Researcher: The target is an SRPBCC domain-containing protein from Colletotrichum, possibly just one domain of it: MVFSNSVSAEIEIKASPADVRSVFLDFQRYKDWSQGWTLTPMEAGKNPSDLKDGDQIQAKMKDMTFKPVIKENTSDALHWVGSLPGIFTGRHQFYFKPSDVNPGGTRFVQAEDFSGLFAFLMAPGWSFRDKTLAGWNEFNADLKKEVERRPL
The starting design is a 71-residue minibinder: NIIRDILMALLRAAKRLRARAKEAIKKTSDGDAKDDLTILYLLAKSLVDSLKRMIREVDRANGRTSDDIGA

Modelled complex:
Amino acid sequence: MVFSNSVSAEIEIKASPADVRSVFLDFQRYKDWSQGWTLTPMEAGKNPSDLKDGDQIQAKMKDMTFKPVIKENTSDALHWVGSLPGIFTGRHQFYFKPSDVNPGGTRFVQAEDFSGLFAFLMAPGWSFRDKTLAGWNEFNADLKKEVERRPL
Amino acid sequence: NIIRDILMALLRAAKRLRARAKEAIKKTSDGDAKDDLTILYLLAKSLVDSLKRMIREVDRANGRTSDDIGA
Repeated sequence: MVFSNSVSAEIEIKASPADVRSVFLDFQRYKDWSQGWTLTPMEAGKNPSDLKDGDQIQAKMKDMTFKPVIKENTSDALHWVGSLPGIFTGRHQFYFKPSDVNPGGTRFVQAEDFSGLFAFLMAPGWSFRDKTLAGWNEFNADLKKEVERRPL
Repeated sequence: NIIRDILMALLRAAKRLRARAKEAIKKTSDGDAKDDLTILYLLAKSLVDSLKRMIREVDRANGRTSDDIGA
């Protein structure tokens, strides 16, 4: 039997959605502000803003390295799918939503839909879910700090 | 306790998977395969840790120690 679970984390950033997305897509700068994240388009010289459905990136997120396929890259969202087919598949989602709390700000959402034999590890109560959320909350906080540090 | 017996069987299987994934990583020089095996190893390791916790909870509820679950 195959399992499915969804996990999300979000943070308020005091900068416009376009500004947050611009910092997020500046993959080459991640070494300057993120802890353990490296994102690299597989096509040499590819500008991350030009990534589209079917393009592949290499993603290193803490101890895990994989090569997901981009599914959406718009002003509102970036999605990718990474997988060990049948075993553990994730549709990873980033959203750059206008904030309802801070005028002119962003509600940045990181989420993933998991499926496959091991997707039950992403249900509430499992340590793999907790570790994943901790890593996402760390990344989200680092992104917030970097975006809010930059001059307008 | 049938729940505990099921958890122990799953724990033994998860430990085998963890061990096999770890050995396969050592034998693999291909970077993509090594990355995939590392993910599988981390999933198996997390499953082992979670099953041990569940067995300890069952044992605590029944006044039993968990001396037989190992590393």
Where do they meet?

Modeller: Mainly along the binder's second helix. Its D32 through L42 face the target's D63, M64, T65, K67 and L84. Further along, L43 through M54 meet a largely aromatic surface that includes the target's F88, F118, F120, L121, W126 and F128. All structures and binding changes here are computational predictions rather than observations.

Researcher: What does L43→A do?

Modeller: It brings a large predicted loss. The binder's L43 rests against the target's F88, F118, L121 and F128, and with alanine no reliable binding arrangement emerges. A methyl group probably leaves too much of that hydrophobic pocket empty.

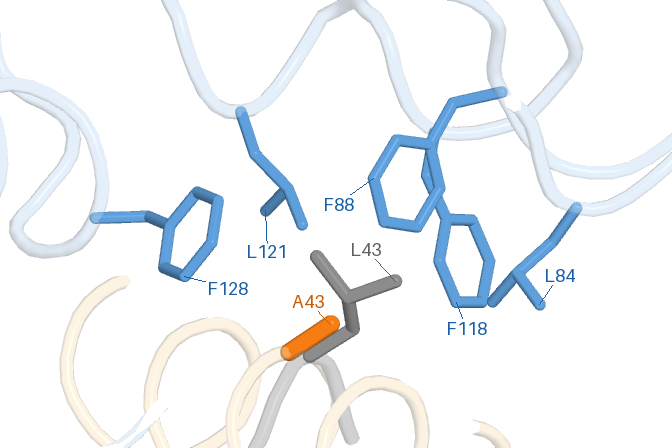
L43→A near the target's L84, F88, F118, L121 and F128, with the old side chain gray, the new one orange and target residues blue. Only one of the repeated predictions is pictured each time, with dashes for its possible hydrogen bonds; a bond that most other predictions lack is treated as absent in the text.

Researcher: And L43→V?

Modeller: Predicted affinity falls. Valine keeps contact with the target's F118 and F128 but loses F88 and L121, suggesting that it has suitable chemistry but too little reach.

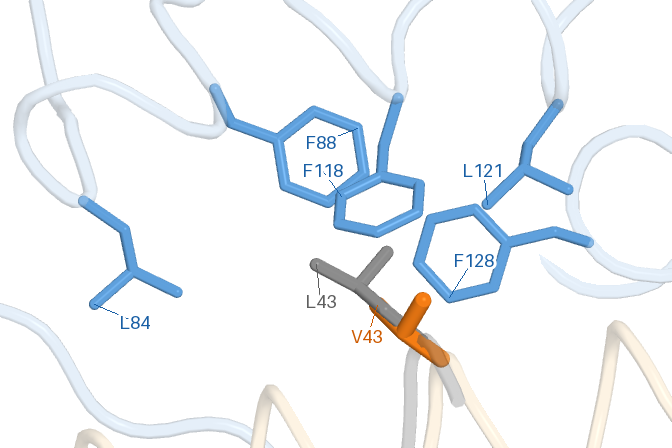
L43→V with the target's L84, F88, F118, L121 and F128.

Researcher: What about D35→N?

Modeller: That is predicted to be strongly deleterious. The binder's D35, on the second helix, lies against the target's T65, and the asparagine variant has no dependable docked structure. The two side chains are similar in size, so the charge may matter, though the T65 contact doesn't show why.

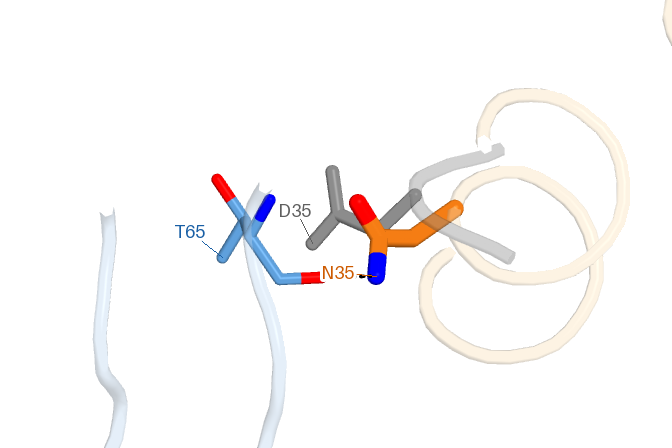
D35→N beside the target's T65.

Researcher: How does D35→S fare?

Modeller: Predicted affinity falls sharply, and the binder's placement is again uncertain. Serine is polar, but shorter and uncharged, so polarity alone seems insufficient beside the target's T65.

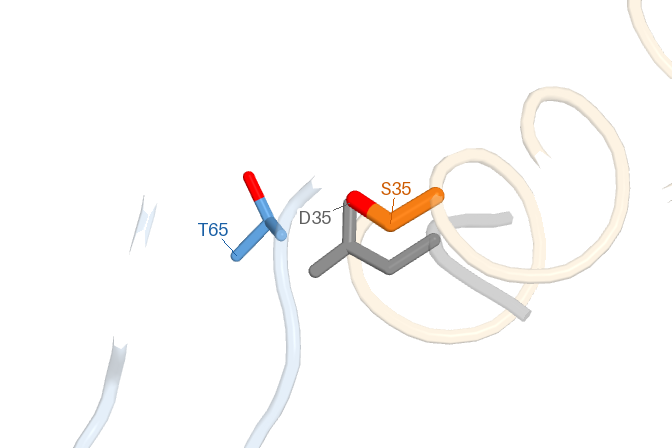
D35→S beside the target's T65.

Researcher: What happens with L43→T?

Modeller: A large predicted loss, with no trustworthy bound arrangement. Threonine resembles valine with a hydroxyl replacing one methyl, so it probably adds the cost of burying a polar group to the same short reach.

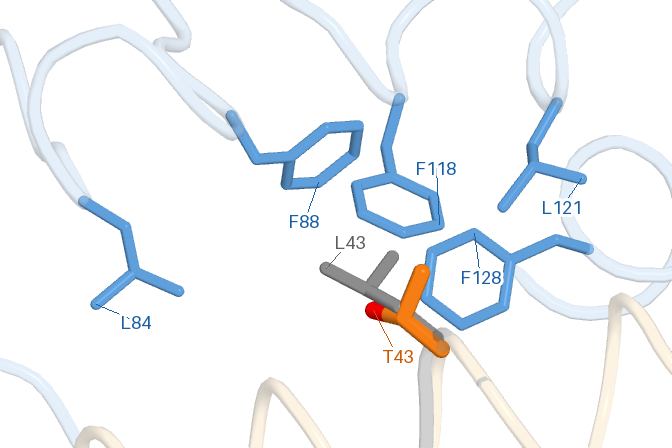
L43→T laid onto the earlier design's pose, with the target's L84, F88, F118, L121 and F128.

Researcher: And D35→E?

Modeller: It is predicted to be strongly deleterious, and the binder finds no convincing position. Glutamate keeps the charge but extends it by one carbon. Together, the substitutions here suggest that both aspartate's charge and its length matter next to the target's T65. The starting design remains the current lead.

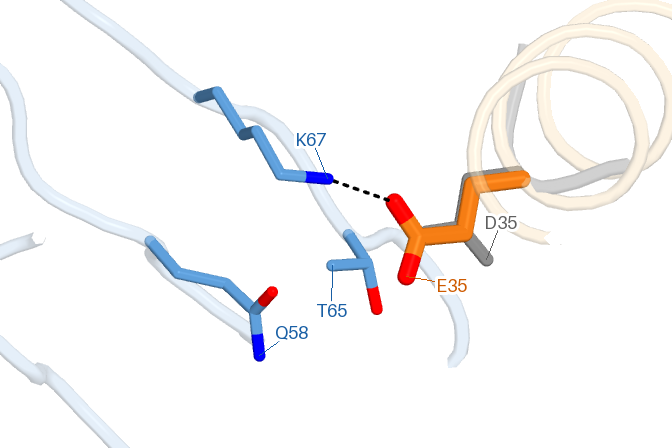
D35→E with the target's Q58, T65 and K67.

Researcher: What does D36→N do?

Modeller: It gives a large predicted gain and becomes the current lead, so subsequent variants carry N36. Both side chains at this second-helix position lie against the target's L84. Since the contact is unchanged, a plausible explanation is that a neutral amide is less costly than a charged carboxylate to shield from water beside a leucine.

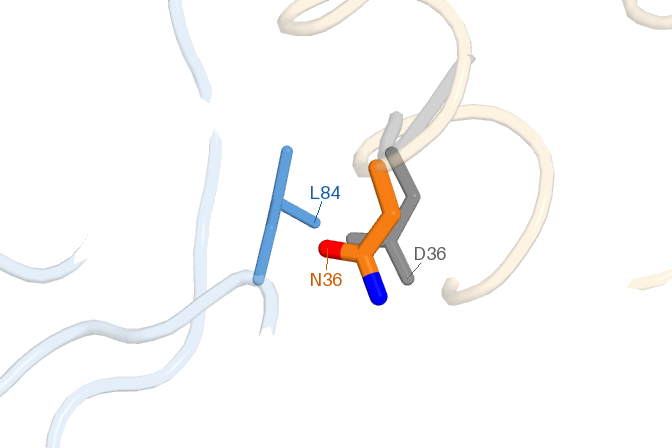
D36→N beside the target's L84.

Researcher: How about I39→V?

Modeller: Predicted affinity falls relative to the current lead. The binder's I39, a turn further along, touches the target's M64 and L84. Valine keeps both and adds F66, while the binder's L42 picks up M64. These contacts don't explain the loss, although isoleucine's extra carbon may fill the space better.

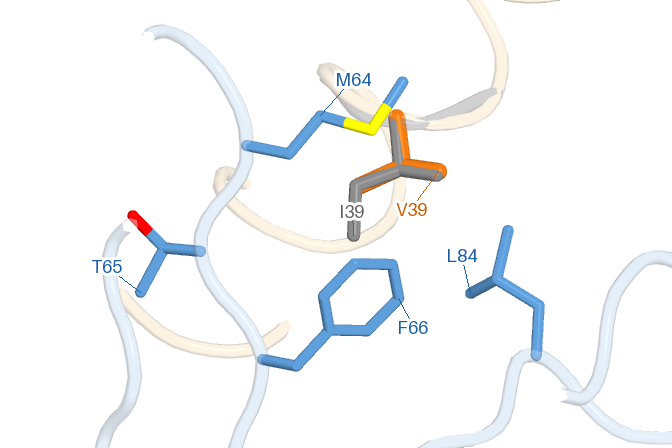
I39→V with the target's M64, T65, F66 and L84.

Researcher: And L43→M?

Modeller: A predicted loss. Methionine retains leucine's partners and also reaches the target's L84. Elsewhere, the binder's D49 gains a salt bridge to the target's K131, and its S50 and R53 gain hydrogen bonds to S127. Extra contacts evidently need not help; the flexible, unbranched chain may fit the pocket less snugly.

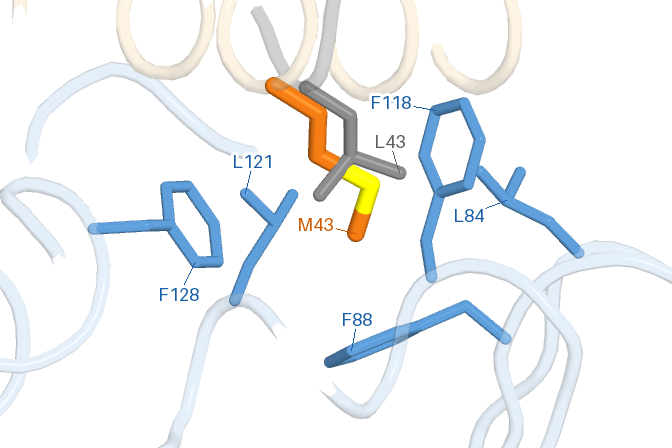
L43→M with the target's L84, F88, F118, L121 and F128.

Researcher: What comes of L42→Y?

Modeller: Predicted affinity drops steeply. The binder's L42 sits against the target's D63 in a loop, and tyrosine touches both D63 and M64. The ring may be too bulky there, but the contacts alone don't account for the drop.

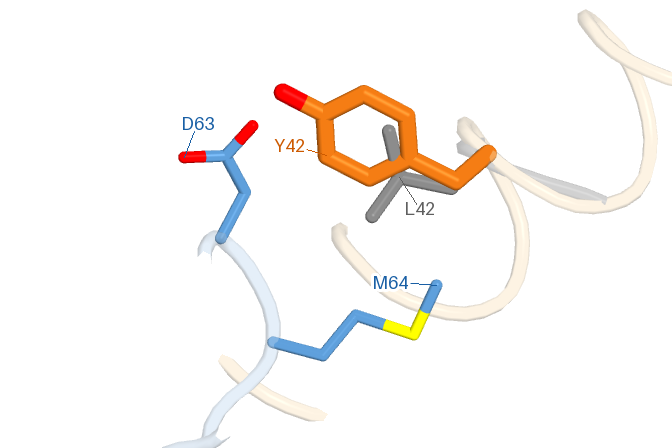
L42→Y with the target's D63 and M64.

Researcher: What about A24→G?

Modeller: It is predicted to be neutral and is not kept. Position 24 is in the binder's first helix, and neither residue makes lasting contact with the target. The binder's R53 gains a hydrogen bond to the target's S127, to no clear effect.

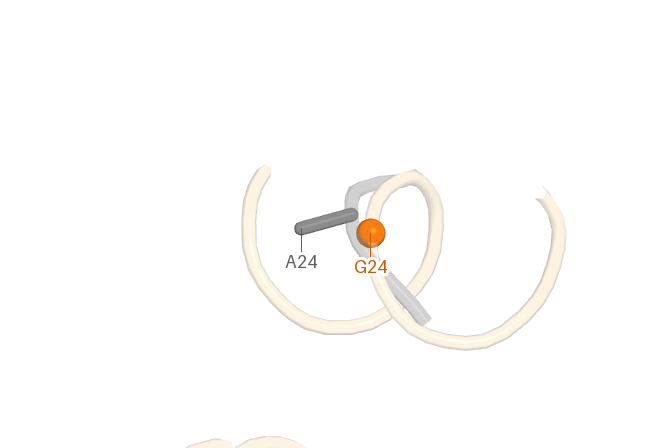
A24→G, with no target residue close enough to draw.

Researcher: And L47→A?

Modeller: That one is predicted to be deleterious. In the current lead, L47 on the second helix nestles against the target's F120, L121 and W126, whereas alanine only grazes L121 and W126. The binder's L51 picks up W126, and its S46 and S50 gain hydrogen bonds to the target's backbone, but these apparently cannot replace the lost hydrophobic packing.

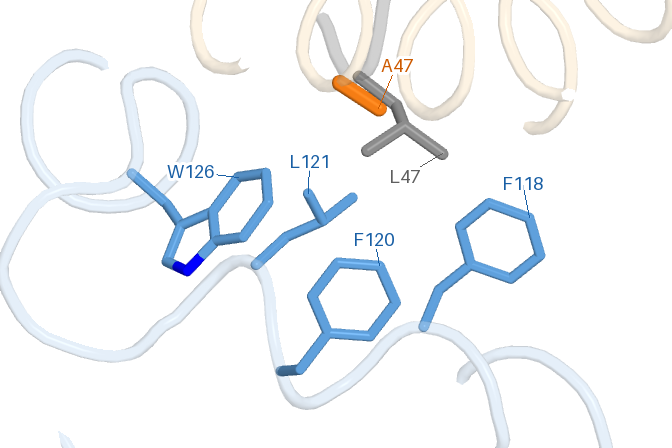
L47→A with the target's F118, F120, L121 and W126.

Researcher: What does A71→P do?

Modeller: Predicted affinity is essentially unchanged, and the current lead stands. This is the binder's C-terminal residue, in a loop where neither alanine nor proline steadily engages the target.

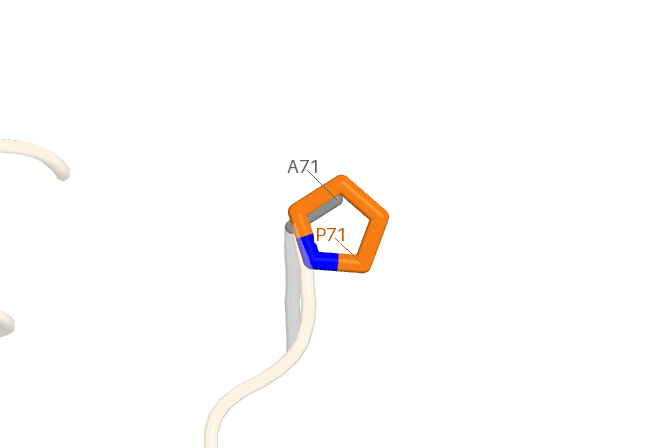
A71→P, with no target residue close enough to draw.

Researcher: How does L43→Y fare?

Modeller: It produces a large predicted loss, leaving no credible docked structure. Tyrosine is probably too big for the space leucine occupies among the target's F88, F118, L121 and F128, and its hydroxyl may suit it poorly. Aromatic surroundings don't guarantee room for another ring.

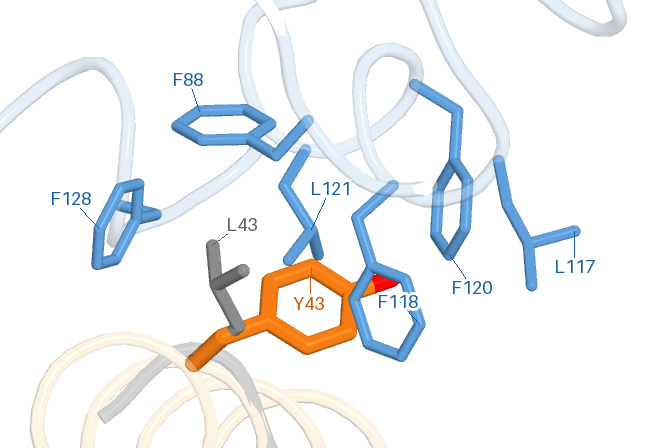
L43→Y laid onto the earlier design's pose, with the target's F88, L117, F118, F120, L121 and F128.

Researcher: What about A44→L?

Modeller: The substitution is predicted to be neutral, so it isn't adopted. The binder's A44 only brushes the target's F118. Leucine packs against that ring, but L17 on the binder's first helix loses its own contact with it, so the two changes may cancel.

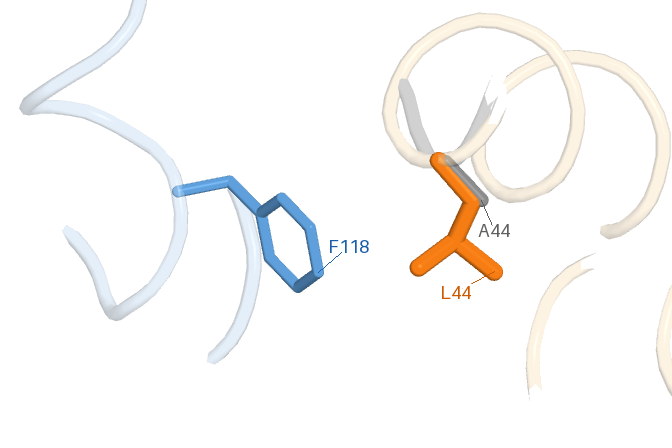
A44→L beside the target's F118.

Researcher: And S50→D?

Modeller: Predicted affinity rises, making this the current lead. The binder's S50, on the second helix, touches the target's W126 and hydrogen-bonds to S127. Aspartate keeps both interactions, sits against S127 and adds a hydrogen bond to its backbone, while the binder's S46 gains one to the backbone of F128. A carboxylate plausibly suits this spot because it can accept hydrogen bonds from both a hydroxyl and a backbone NH.

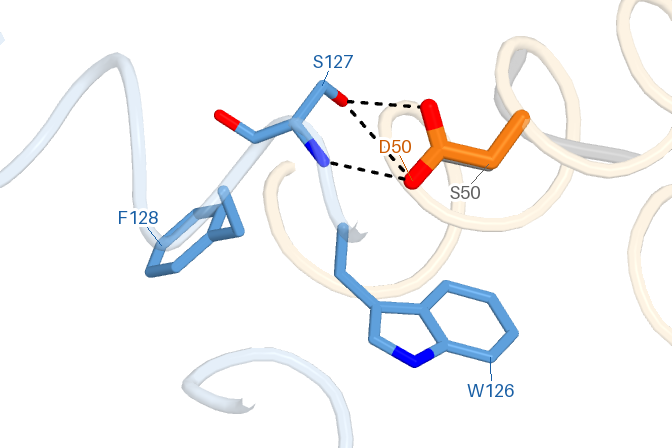
S50→D with the target's W126, S127 and F128.

Researcher: Which design is best overall?

Modeller: The one carrying D36→N and S50→D, with a confidently modelled interface and a large predicted gain over the start: NIIRDILMALLRAAKRLRARAKEAIKKTSDGDAKDNLTILYLLAKSLVDDLKRMIREVDRANGRTSDDIGA

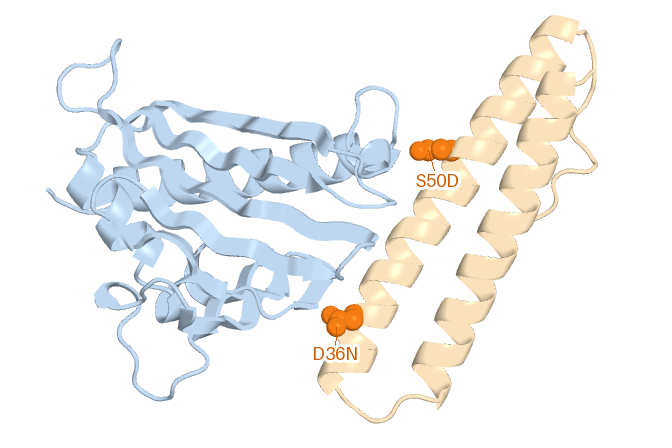
The final complex, with the target pale blue, the binder pale orange and the side chains at D36→N and S50→D as orange spheres.

Researcher: So what does this target want from a binder?

Modeller: The predictions favor a helix with closely fitted hydrophobic side chains: leucine at binder position 43 among the target's F88, F118, L121 and F128, leucine at 47 against F120, L121 and W126, and isoleucine at 39 against M64, F66 and L84. Around these, they favor aspartate at 35 beside the target's T65, neutral asparagine at 36 beside L84, and aspartate at 50 to accept hydrogen bonds from S127. The binder's D32 salt bridge to K67 and its L17, S46, R53 and M54 contacts complete the modelled interface, though no variant substitutes them.

The predictions argue against shrinking 39, 43 or 47, putting threonine or methionine at 43, placing tyrosine at 42 or 43, or replacing D35, even with a close relative. Fit and chemistry appear to matter more than simply adding contacts.